Redesigning a minibinder against a DsbA family protein

The target is a DsbA family protein from Alteromonadales, or possibly one domain of it. Its site combines a helix bearing methionine and phenylalanine side chains with neighbouring loops and several charged residues.

Target sequence: MVTVHYFFDPMCGWCYGATPLAEILQVAPNINLVLHAGGMIHRREMDDDFRTMAQGFDKKIALQTGQLFSKEYRDRLSSNKTIILDSYITAQAVSVMEQLCGRGFDMLKAIQKAHYQLAIDVSDQRILTSIADQLGISQSEWLNLMRLKGVHIVDDIQQSQQLMKQWGVSGFPTFIIEKEGSLAILSHENYYQAHNQFKALINQL

Starting minibinder, 83 residues: MAEVEVKPRINDAVYRMLASMLGKDGTEIIKRDDGRYEFRFSFENDNGDKIRLDFEYDDDVDFDEEENDRVLDYIFKIIRDLL

Folding the sequences together gives this model.
């Protein structure tokens, strides 16, 4: 069993681009994937400059990874409708789903789909509750743990950031292989359009 | 390559946001002789021009969230104008 540390952020477009590779790691029987939410951005509204920059880089991500940035999402970026990014509440949702049933990665995928494909406001806790319900989680259990986790999410993210500094991790997504006390960067970028080669690499870890 | 020197000082929070948004490909961290770090990002704009942005990284700068947002807003405007 090899541990792979995934430093990610739910609002990061390159993390969405890397999700097919992260899923290969998640389902591999020899891999223990450990999620570290890094807190890319505090809750804020996307202004026109931010949206224009995001549109430019989303095109690059789509070309390199093949991930779908839907027409609905692109139209939303070009509109005057409010868009809020919140790396903390979305990381909190991932952590709660992981604690409840070990499906934190499924929650991450659902948040990314809602944001990048369905153009849904994932900063809204009612939306996150609806996603958890669709994943089969009791709403009372979900709401209770979301409340309790809200006390600790800032500290959890600070711990991830301290680990990133200790390990020389500069941004998201980053995959670090831990094997027999040694750490190595997994250069996943070489495999965005070479999934079979990535599976072969992962099987030999 | 069109080199654009952008000198807002950035801290860890702004750096992580920029590295993650812009992509790690084309980024470089350079240790200067004085012990400070420079964050360098390269990209190609819509006209095919190759652009290089240089930011001074200074871990001694402790911005609150509002100051981080103002720094990010300034940088996003520069990047938008160069795309």
């Amino acid at each position: 069993m090899v541990t792979v540390h995934y430093f990610f952020d739910p609002m990061c477009g390159w993390c969405y681009g890397a999700t097919p590779l992260a899923e290969i790691l998640q389902v591999a029987p020899n891999i223990n994937l450990v999620l570290h939410a890094g807190g890319m951005i505090h809750r804020r509204e996307m202004d026109d400059d931010f949206r224009t920059m995001a549109q430019g880089f989303d095109k690059k991500i789509a070309l390199q990874t093949g991930q779908l940035f839907s027409k609905e999402y692109r139209d939303r970026l070009s509109s005057n409708k409010t868009i809020i990014l919140d790396s903390y509440i979305t990381a909190q949702a991932v952590s709660v789903m992981e604690q409840l049933c070990g499906r934190g990665f499924d929650m991450l995928k659902a948040i990314q789909k809602a944001h990048y494909q369905l153009a849904i406001d994932v900063s809204d806790q009612r939306i996150l509750t609806s996603i958890a319900d669709q994943l089969g989680i009791s709403q009372s259990e979900w709401l209770n743990l979301m409340r309790l986790k809200g006390v600790h999410i800032v500290d959890d993210i600070q711990q991830s950031q301290q680990l990133m500094k200790q390990w020389g991790v500069s941004g998201f997504p980053t995959f670090i292989i831990e094997k027999e006390g040694s750490l190595a960067i997994l250069s996943h970028e070489n495999y965005y359009q070479a999934h079979n080669q990535f599976k072969a690499l992962i099987n030999q870890l | 390559m069109a080199e654009v020197e952008v000198k807002p000082r950035i801290n860890d929070a702004v750096y992580r946001m920029l590295a993650s948004m812009l992509g790690k490909d084309g980024t470089e961290i350079i240790k200067r002789d004085d012990g400070r770090y420079e964050f360098r990002f390269s990209f190609e704009n819509d006209n095919g021009d190759k652009i290089r942005l240089d930011f001074e990284y200074d871990d001694d700068v402790d911005f609150d969230e509002e100051e981080n947002d103002r720094v990010l807003d300034y940088i996003f405007k520069i990047i938008r104008d160069l795309l």

Every structure and outcome here is computed, and none has been tested experimentally.

At the start, the binder's first helix lies against target Met40, Phe50 and the loop around Phe172. Its second helix runs from target His42 and Arg44 to Asp49 and Met53, and its second strand covers target Phe57. A script picks the changes, and each round is compared with the best design so far, the incumbent.

In round 1, p.Phe43Ile leaves the predicted hold on the target looser, and is dropped. The strand's phenylalanine rests on target Phe57, whereas isoleucine hardly reaches it. Binder Phe41 also leaves that ring, and binder Glu44 loses its backbone hydrogen bond to target Lys60. The aromatic side chain seems to seat the whole strand, and a new salt bridge from binder Asp59 to target Lys165 does not compensate.

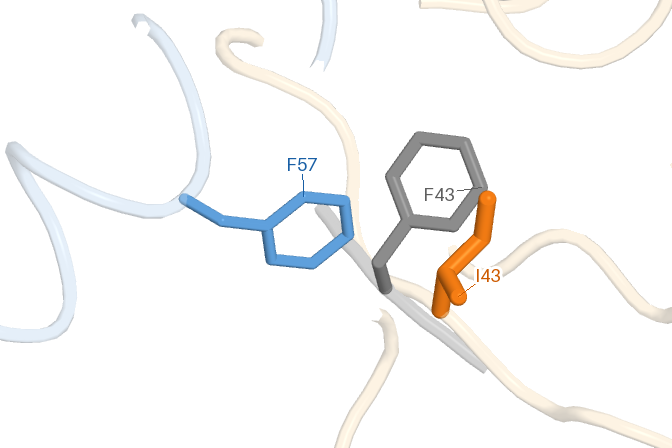
The p.Phe43Ile change beside target Phe57, with the old side chain gray, the new one orange and the target blue. Only one of the repeated predictions is pictured each time, with dashes for its possible hydrogen bonds; only those that persist from model to model count as bonds in the text.

Round 2 combines p.Ile10Val, p.Leu22Phe, p.Lys24Pro and p.Asp73Ser, which make no real difference to predicted binding, so the incumbent stays. Proline trades the lysine's hydrogen bonds and salt bridge for packing against target Pro173 and Glu189. Serine reduces the salt bridge with target Arg44 to a hydrogen bond. Binder position 22 still meets target Phe57, and position 10 has no steady contact.

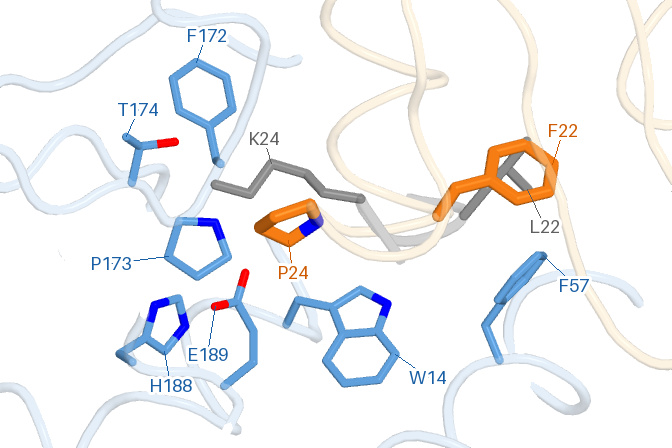
The p.Lys24Pro and p.Leu22Phe changes with target Trp14, Phe57, Pro173 and Glu189.

With p.Ala19Leu, p.Ser20Asp, p.Leu72Met and p.Asp73Glu in round 3, the modelled association is strongly disfavored, and the set is discarded. No reliable pose emerges. Binder Ser20 normally sits against target Met40 and Phe172, where burying a carboxylate should be costly, but its effect is not isolated.

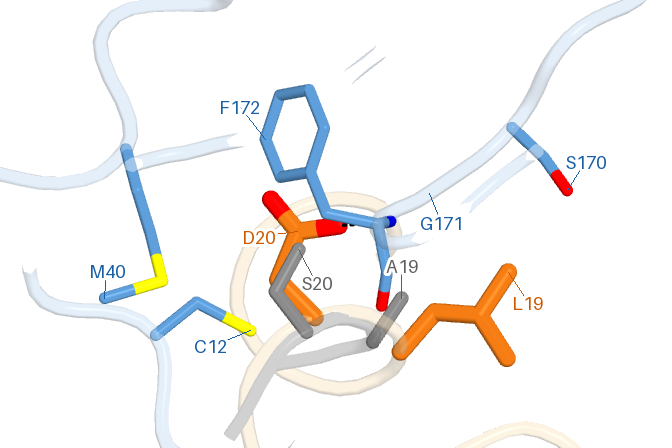
The p.Ser20Asp and p.Ala19Leu changes with target Met40, Ser170 and Phe172.

In round 4, p.Asp25Glu leaves the computed hold about as it was, and is not kept. The longer loop side chain touches target Glu189, but still places one negative charge beside another.

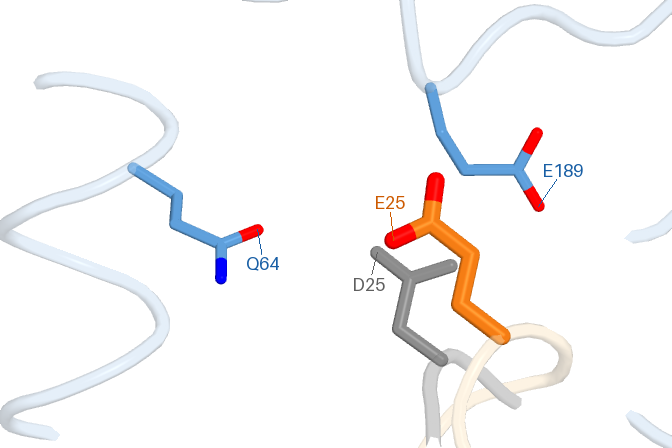
The p.Asp25Glu change with target Gln64 and Glu189.

Round 5 brings p.Ala13Leu and p.Arg80His, which are expected to make little difference to binding, and neither is retained. Histidine keeps the arginine's packing against target Asp49 and Thr52, with a hydrogen bond replacing the salt bridge. Binder position 13 makes no lasting contact either way.

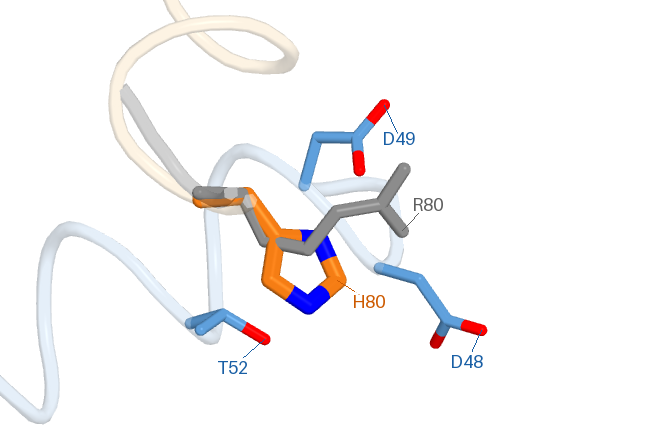
The p.Arg80His change with target Asp49 and Thr52.

For the round 6 binder, carrying p.Tyr15Ile, p.Ser20Thr, p.Phe43Leu and p.Asp73Glu, predicted association is strongly disfavored, and the incumbent stands. Isoleucine only grazes target Ser170, where tyrosine packed, and binder positions 43 and 41 both lose target Phe57. Threonine and glutamate preserve their predecessors' main contacts. The strand's retreat echoes round 1 and plausibly contributes.

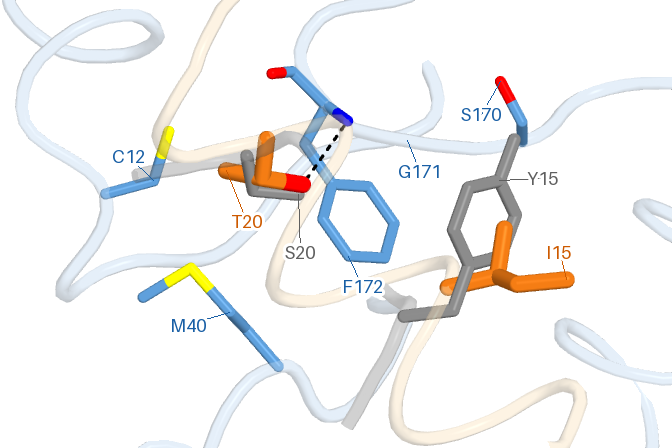
The p.Ser20Thr and p.Tyr15Ile changes with target Cys12, Met40, Ser170 and Phe172.

In round 7, p.Glu65Gln and p.Arg80Lys tighten the predicted hold, and this design becomes the incumbent. Both lie in the second helix. Glutamine stays against target His42 but gives up the hydrogen bond, while lysine reproduces the arginine's packing and its salt bridge to target Asp49. Elsewhere, binder Asp59 pairs with target Lys165, though it also did so in rounds 1 and 4. The contacts do not readily explain the gain.

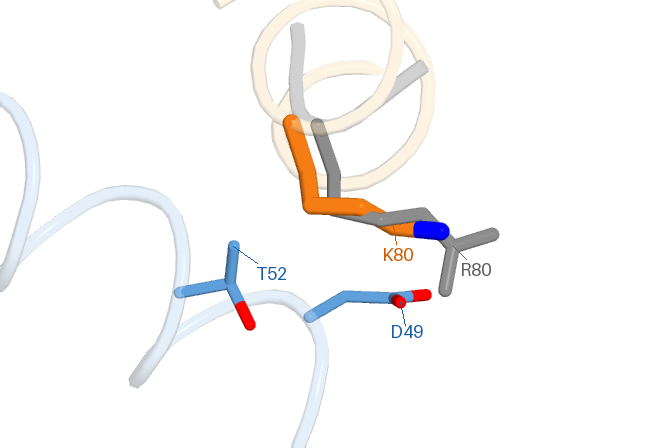
The p.Arg80Lys change with target Asp49 and Thr52.

Round 8 tries p.Asp25Glu on the new incumbent, with no appreciable effect on computed binding. The glutamate now escapes the like charge of target Glu189 and just brushes target Gln64, but is not carried forward.

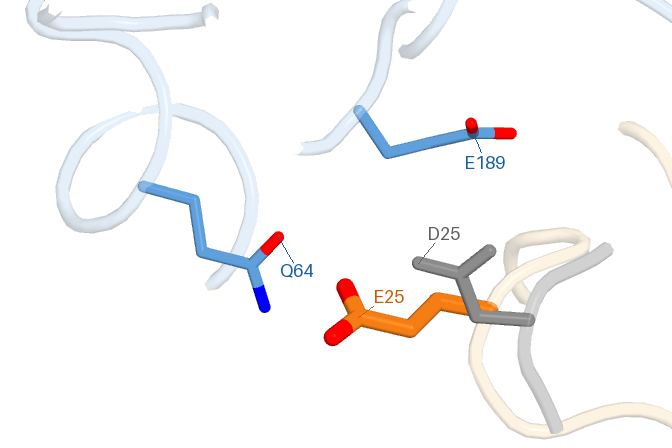
The p.Asp25Glu change with target Gln64 and Glu189.

With p.Lys24Met, p.Asp46Lys, p.Asp69Phe and p.Lys77Arg in round 9, modelled association is far less favorable, and all are dropped. The first three remove salt bridges to target Glu189, Lys59 and Arg44, respectively, and the strand's contacts from binder Phe41 and Glu44 go too. Methionine and phenylalanine offer packing instead, and arginine pairs with target Asp49. The net loss of charge pairing is a likely cause, though no single change can be blamed.

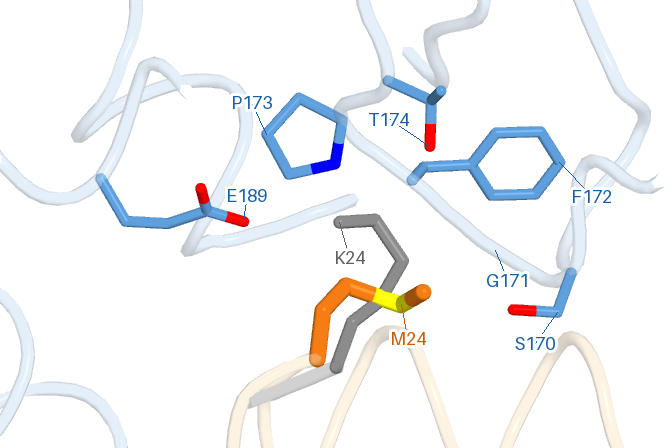
The p.Lys24Met change with target Ser170, Gly171, Pro173 and Glu189.

In round 10, p.Leu22Ile and p.Phe76Tyr loosen the predicted hold, so the incumbent remains. Isoleucine keeps target Phe57 and adds a backbone hydrogen bond to target Trp14, while binder Phe41 loses its contact. Tyrosine lies on target Phe50 and Met53 as phenylalanine did. Its hydroxyl may suit that nonpolar patch poorly, but this round cannot separate the changes.

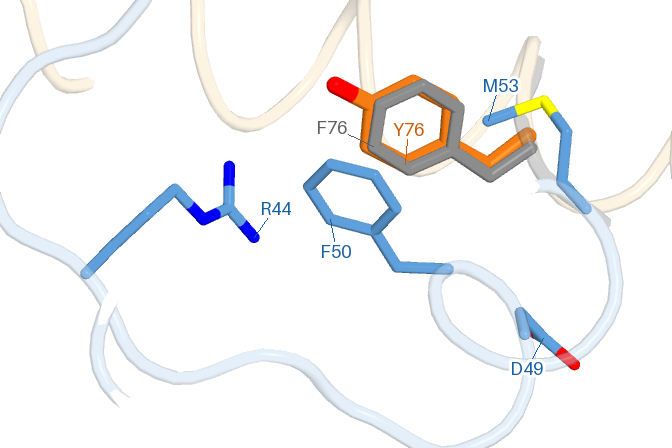
The p.Phe76Tyr change with target Asp49, Phe50 and Met53.

Round 11 combines p.Met17Val, p.Met21Tyr, p.Lys24Pro and p.Asp25Glu, which improve predicted binding and are all carried forward. In the first helix, valine keeps only target Ile41 of the methionine's partners, while tyrosine retains target Phe50 and Met53 and extends to Ala54. Proline surrenders the lysine's polar contacts, and glutamate leans on target Glu189. Binder Tyr15 and Gln65 gain hydrogen bonds to the target backbone, while binder Ser20 loses target Phe172. Fuller coverage of the hydrophobic patch by the new ring is an attractive explanation, but remains an inference.

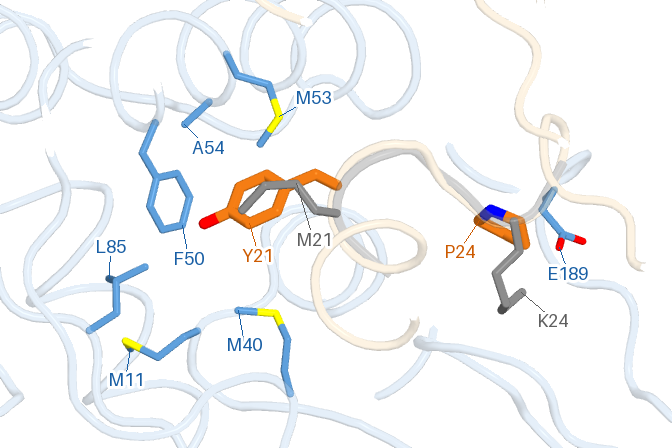
The p.Met21Tyr and p.Lys24Pro changes with target Phe50, Met53, Ala54 and Glu189.

With p.Arg16Glu and p.Phe76Arg in round 12, computed association is heavily disfavored, and the pair is rejected. The binder cannot be placed with confidence. In the incumbent, Arg16 donates a hydrogen bond to the backbone of target Gly39, and binder Phe76 covers target Phe50 and Met53. Glutamate cannot be that donor, and arginine brings charge to a greasy surface, so either could be responsible.

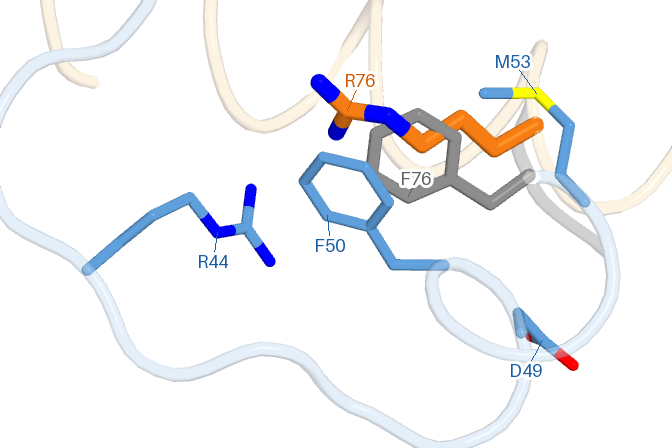
The p.Phe76Arg change with target Asp49, Phe50 and Met53.

In round 13, p.Arg16Ile, p.Ser20Thr, p.Glu25Gln and p.Leu83His leave the predicted hold much looser, and none is kept. With no trustworthy pose, only the old contacts offer clues. Isoleucine cannot replace the arginine's hydrogen bond, threonine adds a branch beside target Met40, and histidine puts polarity where leucine met target Met53 and Phe57.

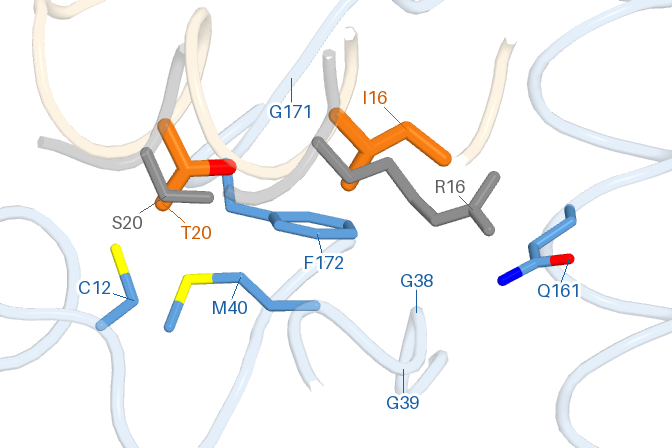
The p.Ser20Thr and p.Arg16Ile changes with target Gly39, Met40 and Gln161.

Round 14 brings p.Asp12Asn and p.Lys77Tyr, which make essentially no difference to modelled binding and are set aside. Asparagine loses the salt bridge to target Lys165, and tyrosine only skims target Asp49, where lysine packed. Binder Asp59 takes over that salt bridge, perhaps cushioning the loss.

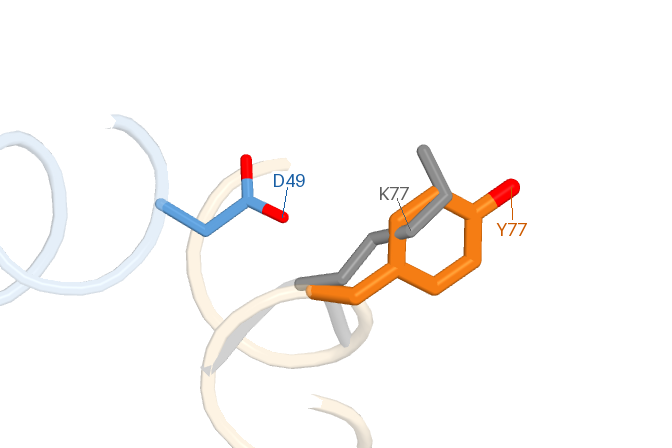
The p.Lys77Tyr change with target Asp49.

For the binder carrying p.Leu22Ile alone in round 15, predicted association is favored, making it the incumbent. Isoleucine stays on target Phe57 and again gains the backbone hydrogen bond to target Trp14. Binder Tyr21, Ile79 and Lys80 add packing on target Met40, Phe57 and Met53, respectively, so the β-branched side chain may help both helices settle. This casts suspicion on p.Phe76Tyr in round 10, although the background has since changed.

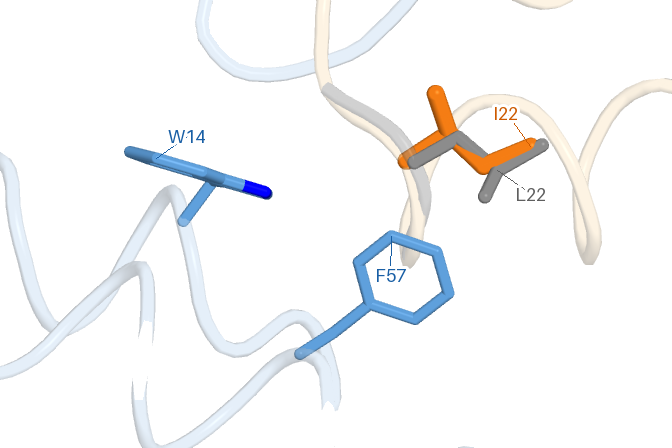
The p.Leu22Ile change with target Trp14 and Phe57.

In round 16, p.Ser20Tyr, p.Glu25Tyr, p.Gln65Leu and p.Phe76Gln greatly loosen the computed hold, and are discarded. There is no dependable pose to inspect. Tyrosine may not fit the serine's place against target Cys12 and Met40, leucine's side chain cannot hydrogen bond to the backbone of target Arg43, and glutamine removes the ring covering target Phe50 and Met53.

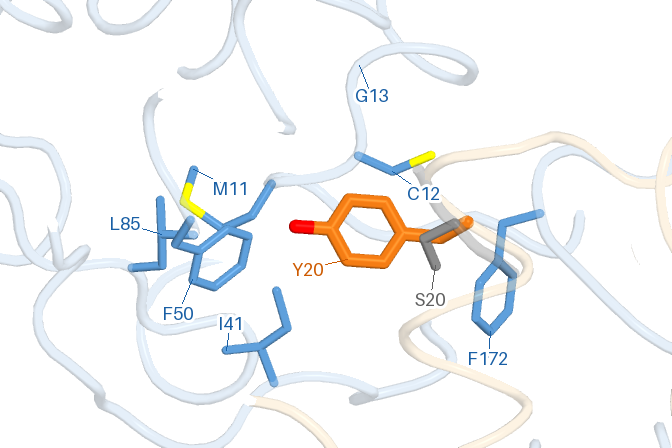
The p.Ser20Tyr change with target Met11, Cys12, Ile41 and Phe172.

Round 17 tests p.Val61Leu, which has little effect on predicted binding and is not adopted. Neither side chain at this loop position makes steady contact with the target, though binder Lys80 slips off target Met53.

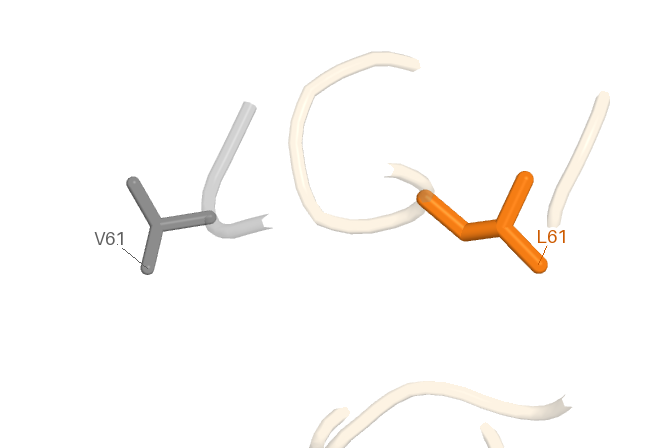
The p.Val61Leu change, with the old binder laid onto the new pose and no target residue near enough to draw.

With p.Tyr15Leu and p.Gly26Asn in round 18, modelled association is on par with the incumbent, which stays. Leucine still touches target Ser170 without the tyrosine's hydrogen bond, and binder position 26 remains out of steady contact. Packing along the first helix shifts, and binder Arg16 loses its bond to target Gly39, suggesting that neither hydrogen bond is essential.

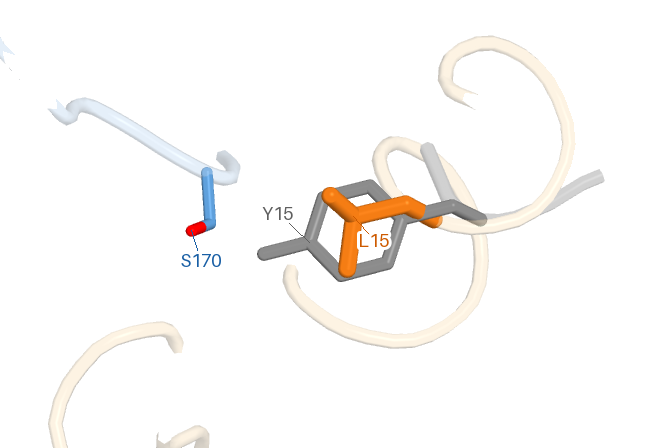
The p.Tyr15Leu change with target Ser170.

The best design overall is that of round 15, carrying p.Met17Val, p.Met21Tyr, p.Leu22Ile, p.Lys24Pro, p.Asp25Glu, p.Glu65Gln and p.Arg80Lys. It is predicted to bind far better than the start, with a confidently modelled interface.

Final sequence: MAEVEVKPRINDAVYRVLASYIGPEGTEIIKRDDGRYEFRFSFENDNGDKIRLDFEYDDDVDFDQEENDRVLDYIFKIIKDLL

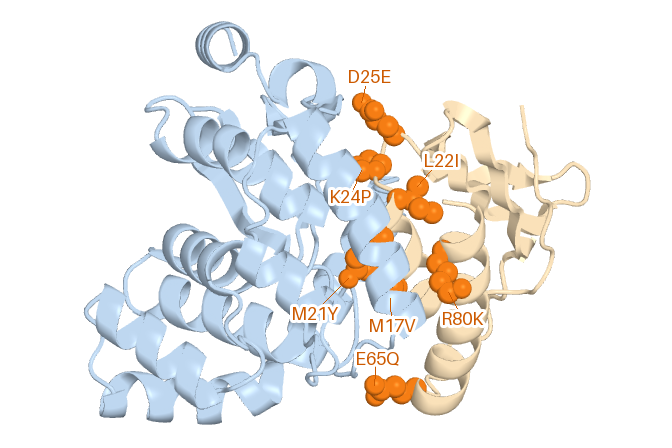
The final complex, with the target pale blue, the binder pale orange and side chains that differ from the start as orange spheres.

The predictions favor a binder that covers target Phe50, Met53 and Phe57 with aromatic and aliphatic side chains. On the binder, that means tyrosine at 21, isoleucine at 22 and phenylalanine at 43 and 76, supported by Ile79 and Leu83. Of these preferences, only those at 22 and 43 rest on single changes. A small serine at binder position 20, against target Cys12 and Met40, also appears preferred: every design replacing it fares far worse, although always with other changes present.

Around that core, the favored design pairs binder Asp69 and Asp73 with target Arg44, sets binder Lys80 against target Asp49, and places binder Gln65 and Arg16 by the target backbone at Arg43 and Gly39. Binder positions 12, 25 and 61 look more forgiving. The predictions argue against aliphatic replacements at binder position 43 and, less directly, against bulk or charge at 20, polar groups at 76, removing Arg16, or giving up several salt bridges at once.